# Mutations in an antibody Fv against a Bradyrhizobium DUF3253 domain-containing protein

Target sequence: MKNPSPGMRRALRQAQLYGHLLVRNDRLYYPGGNHPICSVQVAREMVRSGWLRSQGGEYEITPEGQFAAETELSR

Starting Fv sequence: VH: QVQLVQSGAEVKKPGASVKVSCKASGYNLTNYLINWVRQAPGQGLEWMGDIIFYSSNAQYDKKFQGRVTMTRDTSISTAYMELSRLRSDDTAVYYCARDPLYVTDDGTDIVWGQGTTVTVSS VL: DIQMTQSPSFLSASVGDRVTITCRASQGISTELAWYQQKPEKAPKRLIYAADTLDSGVPSRFSGSGSGTEFTLTISSLQPEDFATYYCQQDYDYPLTFGQGTKLEIK

Predicted complex (target, then binder):
């Protein structure tokens, strides 16, 4: 399993912090946010990697995503 | 005003080490990742690695593995980059840049240090 | 490693011109692409992240587009203060990599 990019790690941390991320205009946002975190295209890649799951038009972090976001990449 | 203040210029001989500091002025770095980027004279930008400030989890470009160490001191809101076994092609300006761990109402503002010139000459 | 190739490497243009700089990735990077501006003897400044999202305080004459392997930075009406070197950077996979730069000079 490849490691998440810096942008993916930020999105995963934000999903962990807020419990879920919302979709608006093909972008992911934290609840109440006005600045995009990442594109839906990147979110789908995180779903394919097992780090996020799509639920009810929103995204949630998985246990694999929590581990991936915290894993050191220099190993 | 948000600032990252880096340590002063260094002149080193080949084989020596250099440790560059990067200090947040008037705030802490808990919710930030610190990037280290260098630029040789007349050349482009080169990413060296990053460190998550609160956890000290770091990762490095493989070309620097074994020669670079990135650390931090939470009590003084300071990040460090140490490069060992210096050689002449390590002559560059070294920058730190903080990147928020989370998107905020103001977006993902990146703040750069002023740069530290490291000259390696015999 | 993902290589980023900018085109052109050097560009000379007049105030008021529309300027386009392209960046090509050696593999698909989705929209994980940033654009930086660097003036002589200064730290870089990020203009755009996520391919098309302007950073705070960046003038609206700057815009970005693209996904996958091909990306563009456009300045709709060049101003004297836009004289700089521009870099793209991918943050899709480690190590993070920059394009070689595009030096923009004002005629």
């Amino acid at each position: 399993m490849k490691n998440p990019s810096p942008g993916m790690r930020r999105a995963l941390r934000q999903a962990q912090l807020y419990g879920h991320l919302l979709v608006r205009n093909d972008r992911l946002y934290y609840p109440g946010g006005n600045h995009p975190i990442c594109s839906v295209q990147v979110a789908r890649e995180m779903v394919r990697s097992g780090w996020l799951r799509s639920q009810g038009g929103e995204y949630e972090i998985t246990p694999e995503g929590q581990f991936a976001a915290e894993t050191e990449l220099s190993r | 005003q948000v600032q990252l203040v880096q340590s002063g210029a260094e002149v080193k001989k080949p084989g020596a080490s250099v440790k560059v500091s990067c200090k947040a002025s008037g705030y802490n770095l808990t919710n930030y990742l610190i990037n280290w980027v260098r630029q040789a004279p007349g050349q482009g930008l080169e990413w060296m690695g990053d460190i998550i400030f609160y956890s000290s989890n770091a990762q490095y470009d493989k070309k620097f593995q074994g020669r670079v160490t990135m650390t931090r001191d939470t009590s003084i809101s300071t990040a460090y980059m140490e490069l060992s076994r210096l050689r002449s092609d390590d002559t560059a300006v070294y920058y730190c840049a903080r990147d928020p761990l989370y998107v905020t109402d103001d977006g993902t503002d990146i703040v750069w240090g002023q740069g530290t010139t490291v000259t390696v000459s015999s | 490693d993902i290589q980023m190739t900018q085109s052109p490497s050097f560009l000379s243009a007049s105030v008021g011109d529309r300027v386009t700089i392209t960046c090509r990735a050696s593999q698909g990077i989705s929209t994980e692409l940033a654009w930086y501006q660097q003036k002589p003897e200064k730290a870089p400044k990020r203009l755009i992240y996520a391919a098309d999202t302007l950073d705070s305080g960046v003038p609206s004459r700057f815009s970005g587009s693209g996904s996958g392997t091909e990306f563009t930075l456009t300045i709709s009406s060049l101003q004297p203060e836009d004289f700089a070197t521009y870099y793209c950077q991918q943050d899709y996979d480690y190590p993070l990599t920059f394009g070689q730069g595009t030096k923009l000079e004002i005629k």

Binder residues carry the prefix VH or VL, and unprefixed residues belong to the target. Numbering is sequential along each chain.

The site includes an arginine-rich helix bearing P6, R9, R10, R13, Q14 and L17, a strand and loop spanning R27 to P36, and another helix bearing Q41, V42 and E45. All structures and binding effects described here are computed rather than measured. Each mutant is compared with the parent sequence, meaning the best design so far.

## VH T104N

VH T104, in CDR-H3, only grazes Y30 and H35. Its replacement by asparagine is predicted to be damaging, so threonine stays. The mutant cannot be placed reliably on the target, and the faint original contacts do not explain the loss.

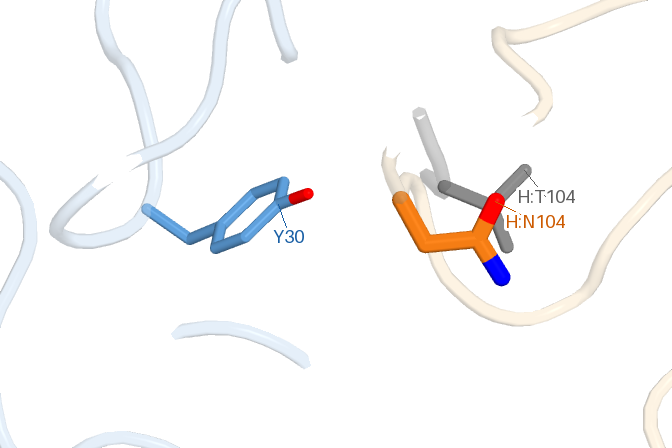
VH T104N beside Y30, with the old side chain gray, the new one orange and target residues blue. These views use one predicted model apiece and draw its polar contacts as dashes; the text goes by what most predictions agree on, which may be fewer bonds.

## VH D99E and VH Y102S

In CDR-H3, VH D99 forms a salt bridge with R10, while VH Y102 lies against R13, Q14 and L17. The double mutation is predicted to be severely damaging and is discarded. No dependable binding geometry emerges. The longer acid may misalign the salt bridge, or serine may leave the helix uncovered, but the effects cannot be separated.

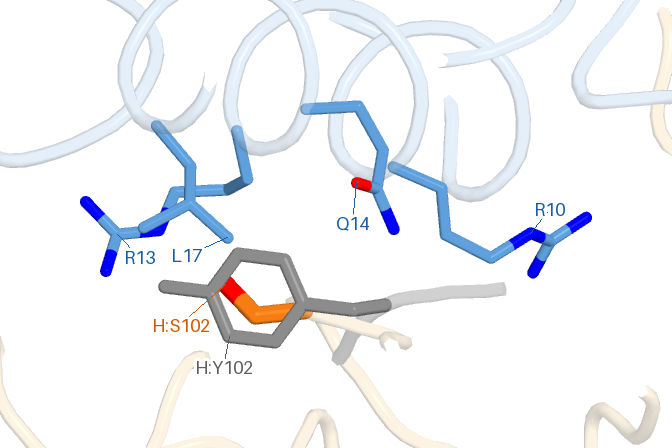
VH Y102S with R10, R13, Q14 and L17.

## VL T31Y

VL T31, in CDR-L1, makes marginal contact with S39. Tyrosine here is predicted to be advantageous and enters the parent sequence. It rests against D26 and R27, probably because its broad ring reaches surface that threonine cannot.

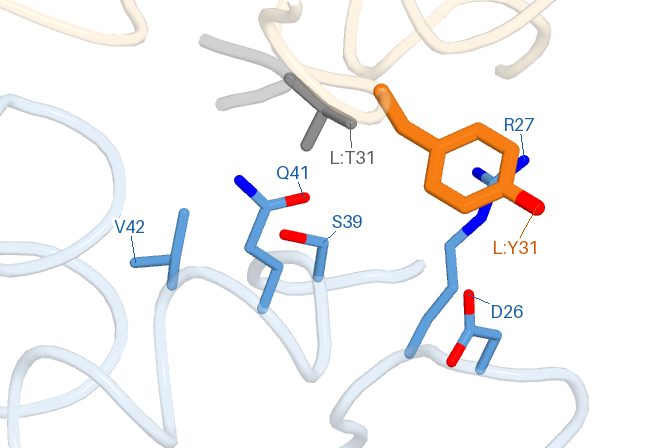
VL T31Y with D26, R27, S39, Q41 and V42.

## VL Y92L

VL Y92, in CDR-L3, hydrogen-bonds to Q41 and E45 and packs against V42 and E45. Leucine is predicted to be strongly damaging and is not retained. The modelled complex is uncertain, but leucine lacks both the flat ring and the hydroxyl that probably suit this partly polar patch.

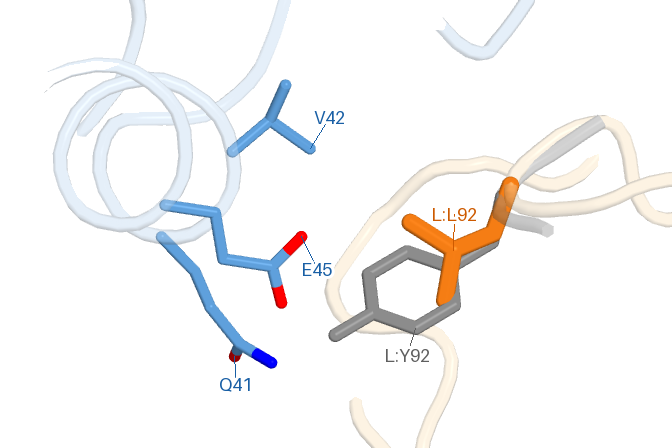
VL Y92L with Q41, V42 and E45.

## VH Y54F

VH Y54, in CDR-H2, leans on T71 and E72. The change to phenylalanine is predicted to be tolerated but neutral, leaving the parent sequence unchanged. The ring contacts E70, T71 and E72, which suggests that the hydroxyl contributes little.

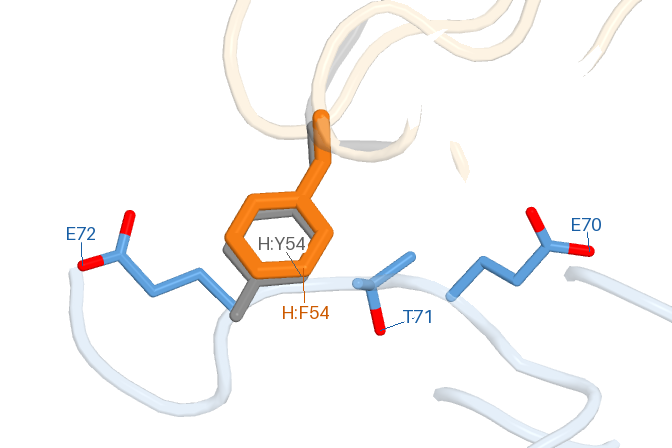
VH Y54F with E70, T71 and E72.

## VL Y92Q

Glutamine puts a flexible amide where VL Y92 meets Q41, V42 and E45. This mutation is predicted to be damaging, and tyrosine remains. VL Q92 merely brushes S5 and V42, so polarity alone appears insufficient to reproduce tyrosine's fit.

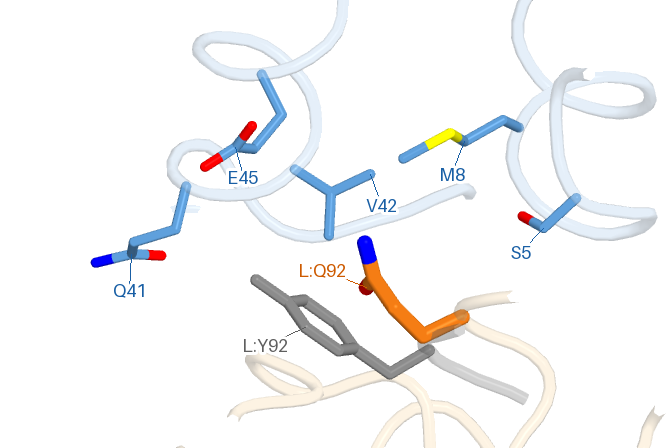
VL Y92Q with S5, M8, Q41, V42 and E45.

## VH N31E

VH N31, in CDR-H1, lightly touches R13, T71 and E72. Glutamate is predicted to be highly damaging and is dropped. The mutant has no reliable bound structure, so repulsion from E72 is only a possible explanation.

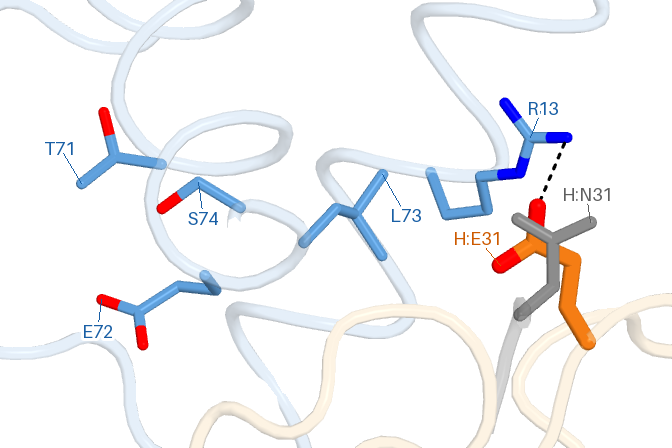
VH N31E with R13, T71, E72, L73 and S74.

## VH Y102I and VH D105E

In the current parent sequence, VH Y102 contacts Q14. VH D105, also in CDR-H3, hydrogen-bonds through its backbone to Y30 and H35 and through its side chain to Y30. Together, the mutations are predicted to be advantageous, and both are carried forward.

VH I102 lies against R13 and L17. VH E105 keeps the Y30 bonds, contacts G33 and bonds to the side chain and backbone of N34. Elsewhere, VH D50 gains a salt bridge with R9, VH Q59 bonds to N3, VH Y54 trades T71 for S74, and VH N57 loses E70. Aliphatic packing and glutamate's longer reach may each help, although this mutant isolates neither.

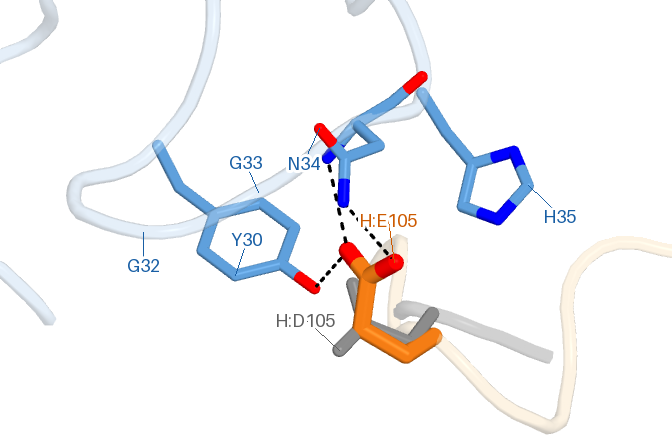
VH D105E with Y30, G32, G33, N34 and H35.

## VL S30M

VL S30, in CDR-L1, hydrogen-bonds to S39 and touches Q41. Serine is kept, because methionine is predicted to be damaging. The Q41 contact survives, but the S39 bond disappears, plausibly contributing to the decline. Although VL D93 gains contact with K2, VH Y54 leaves S74, and bonds from VH Q59 to N3 and VH E105 to N34 are lost.

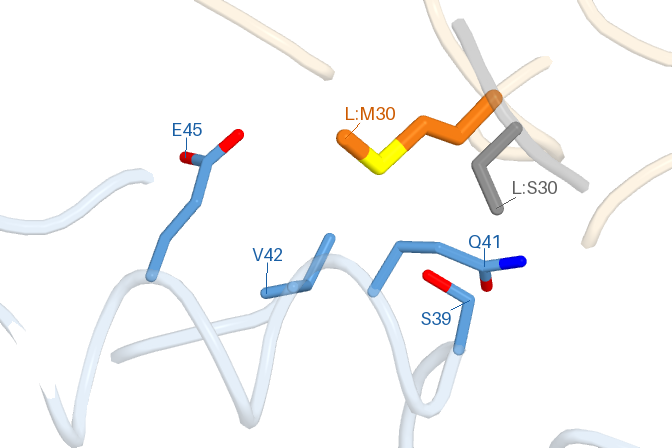
VL S30M with S39, Q41, V42 and E45.

## VH V103L

VH V103, in CDR-H3, sits against H35 and I37, with its backbone bonded to Q14. Lengthening it to leucine is predicted to be advantageous, and this mutant becomes the parent sequence. VH L103 preserves the Q14 bond and spans R10 and I37, apparently filling that space better. VH L33 also gains contact with P6, and the VH P100 backbone bonds to R10.

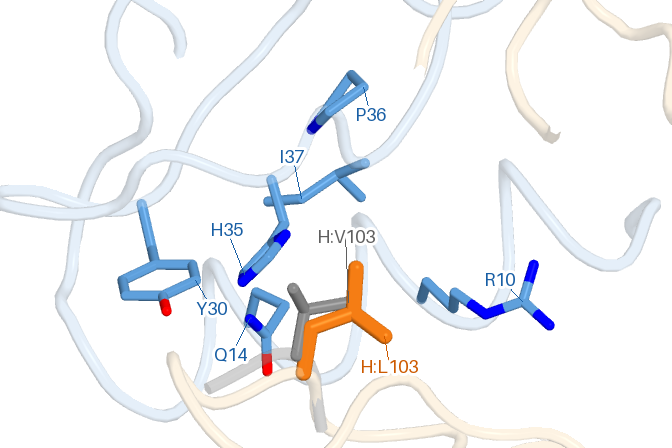
VH V103L with R10, Q14, Y30, H35, P36 and I37.

## VH I102Y

This mutation restores tyrosine where VH I102 contacts R13 and L17. The reversion is predicted to be severely damaging, so isoleucine stays. Tyrosine touches only R13, and the links from VH L33 to P6, VH Q59 to N3 and VH P100 to R10 disappear. Isoleucine thus matters in its own right in this background, perhaps because its compact shape seats the loop better.

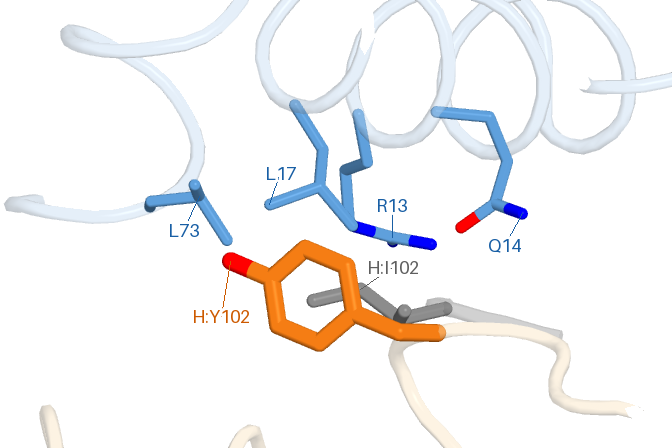
VH I102Y with R13, Q14, L17 and L73.

## VH N57V

VH N57, in CDR-H2, now scarcely reaches R9 and E72. Valine is predicted to be tolerated, with essentially no change, and is not adopted. It contacts the terminal R75, a peripheral interaction that seems to add little.

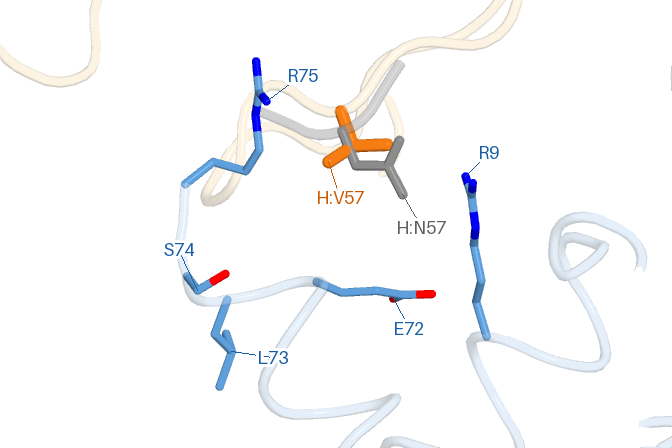
VH N57V with R9, E72, L73, S74 and R75.

## VL Y92R

Arginine introduces positive charge where VL Y92 bonds to Q41 and E45 and covers V42. The exchange is predicted to be damaging and is set aside. VL R92 retains V42 and forms a salt bridge with E45, but loses the Q41 bond. Charge pairing apparently cannot replace the combination of ring and hydroxyl.

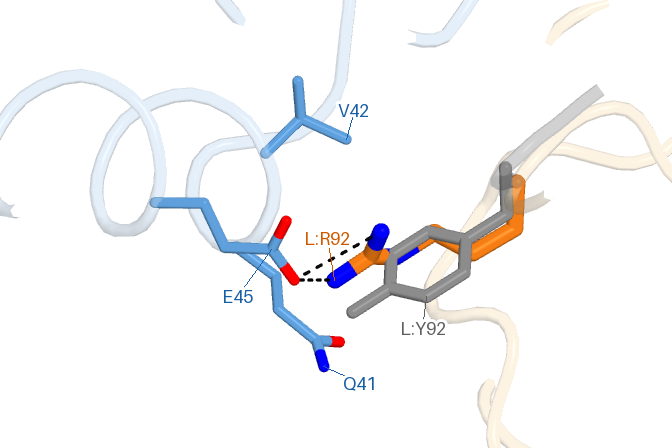
VL Y92R with Q41, V42 and E45.

## VL Y31E

VL Y31 now lies across D26, R27 and S39. Glutamate is predicted to be strongly damaging, and the parent sequence stands. A salt bridge with R27 replaces the ring's packing, while VH D50 loses its bridge to R9, VH P100 its bond to R10 and VL A50 its contact with P36. As the comparison with threonine suggests, broad coverage probably matters here, and nearby D26 may also repel an acid.

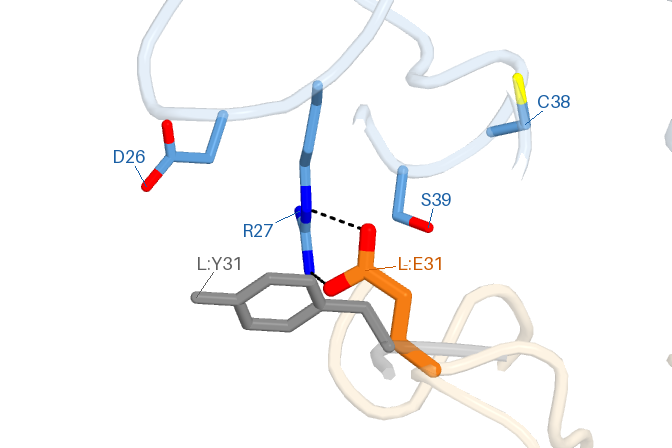
VL Y31E with D26, R27, C38 and S39.

## VH L33K

VH L33, in CDR-H1, rests on P6. Lysine is predicted to be damaging and is not kept. It finds no stable target contact. VH S55 gains L73, VL D91 gains P6 and VL E32 forms a salt bridge with R10, but VH D99 and VH P100 lose their bonds to R10. A positive charge probably fits poorly beside a nonpolar proline on a basic helix.

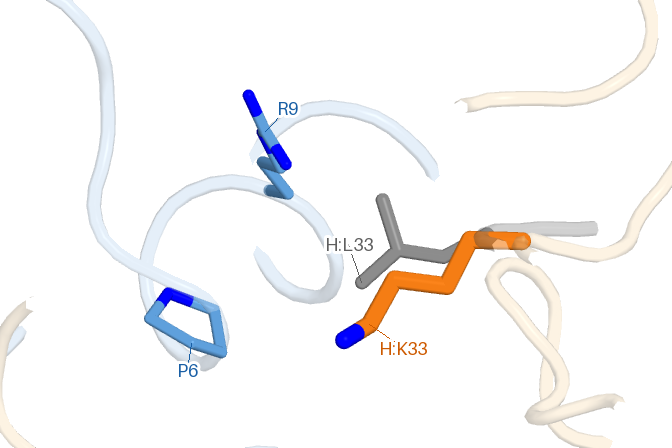
VH L33K with P6 and R9.

## VL T31Y with VH Y102I, VH V103L and VH D105E

The best design carries these four mutations and is predicted to be far better than the starting Fv, with a confidently modelled interface.

Final Fv sequence: VH: QVQLVQSGAEVKKPGASVKVSCKASGYNLTNYLINWVRQAPGQGLEWMGDIIFYSSNAQYDKKFQGRVTMTRDTSISTAYMELSRLRSDDTAVYYCARDPLILTEDGTDIVWGQGTTVTVSS VL: DIQMTQSPSFLSASVGDRVTITCRASQGISYELAWYQQKPEKAPKRLIYAADTLDSGVPSRFSGSGSGTEFTLTISSLQPEDFATYYCQQDYDYPLTFGQGTKLEIK

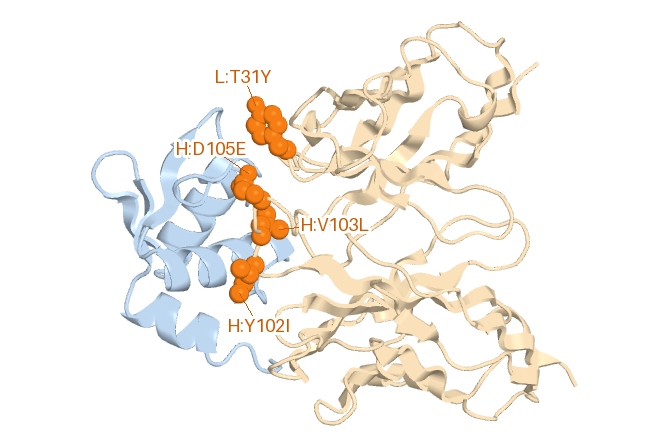
The final complex, with the target pale blue, the binder pale orange and side chains that differ from the start as orange spheres.

Along the target's basic helix, the predictions favor acidic partners set among aliphatic side chains. VH D50 and VH D99 pair with R9 and R10, VH L33 covers P6, VH I102 meets R13 and L17, and VH L103 fits between R10 and I37. VH E105 hydrogen-bonds to the loop from Y30 to H35, though its separate contribution is untested.

On the VL side, the predictions favor tyrosines: VL Y31 to cover D26, R27 and S39, and VL Y92 to combine packing and hydrogen bonding at Q41, V42 and E45. The small hydroxyl-bearing VL S30 suits S39, while the peripheral VH Y54 and VH N57 allow some latitude.

The predictions disfavor glutamate at position 31 of either binder chain, lysine at VH 33, methionine at VL 30, asparagine at VH 104 and a return to tyrosine at VH 102. They also argue against trading VL Y31 or VL Y92 for a salt bridge, since a charge pair can form while predicted binding worsens.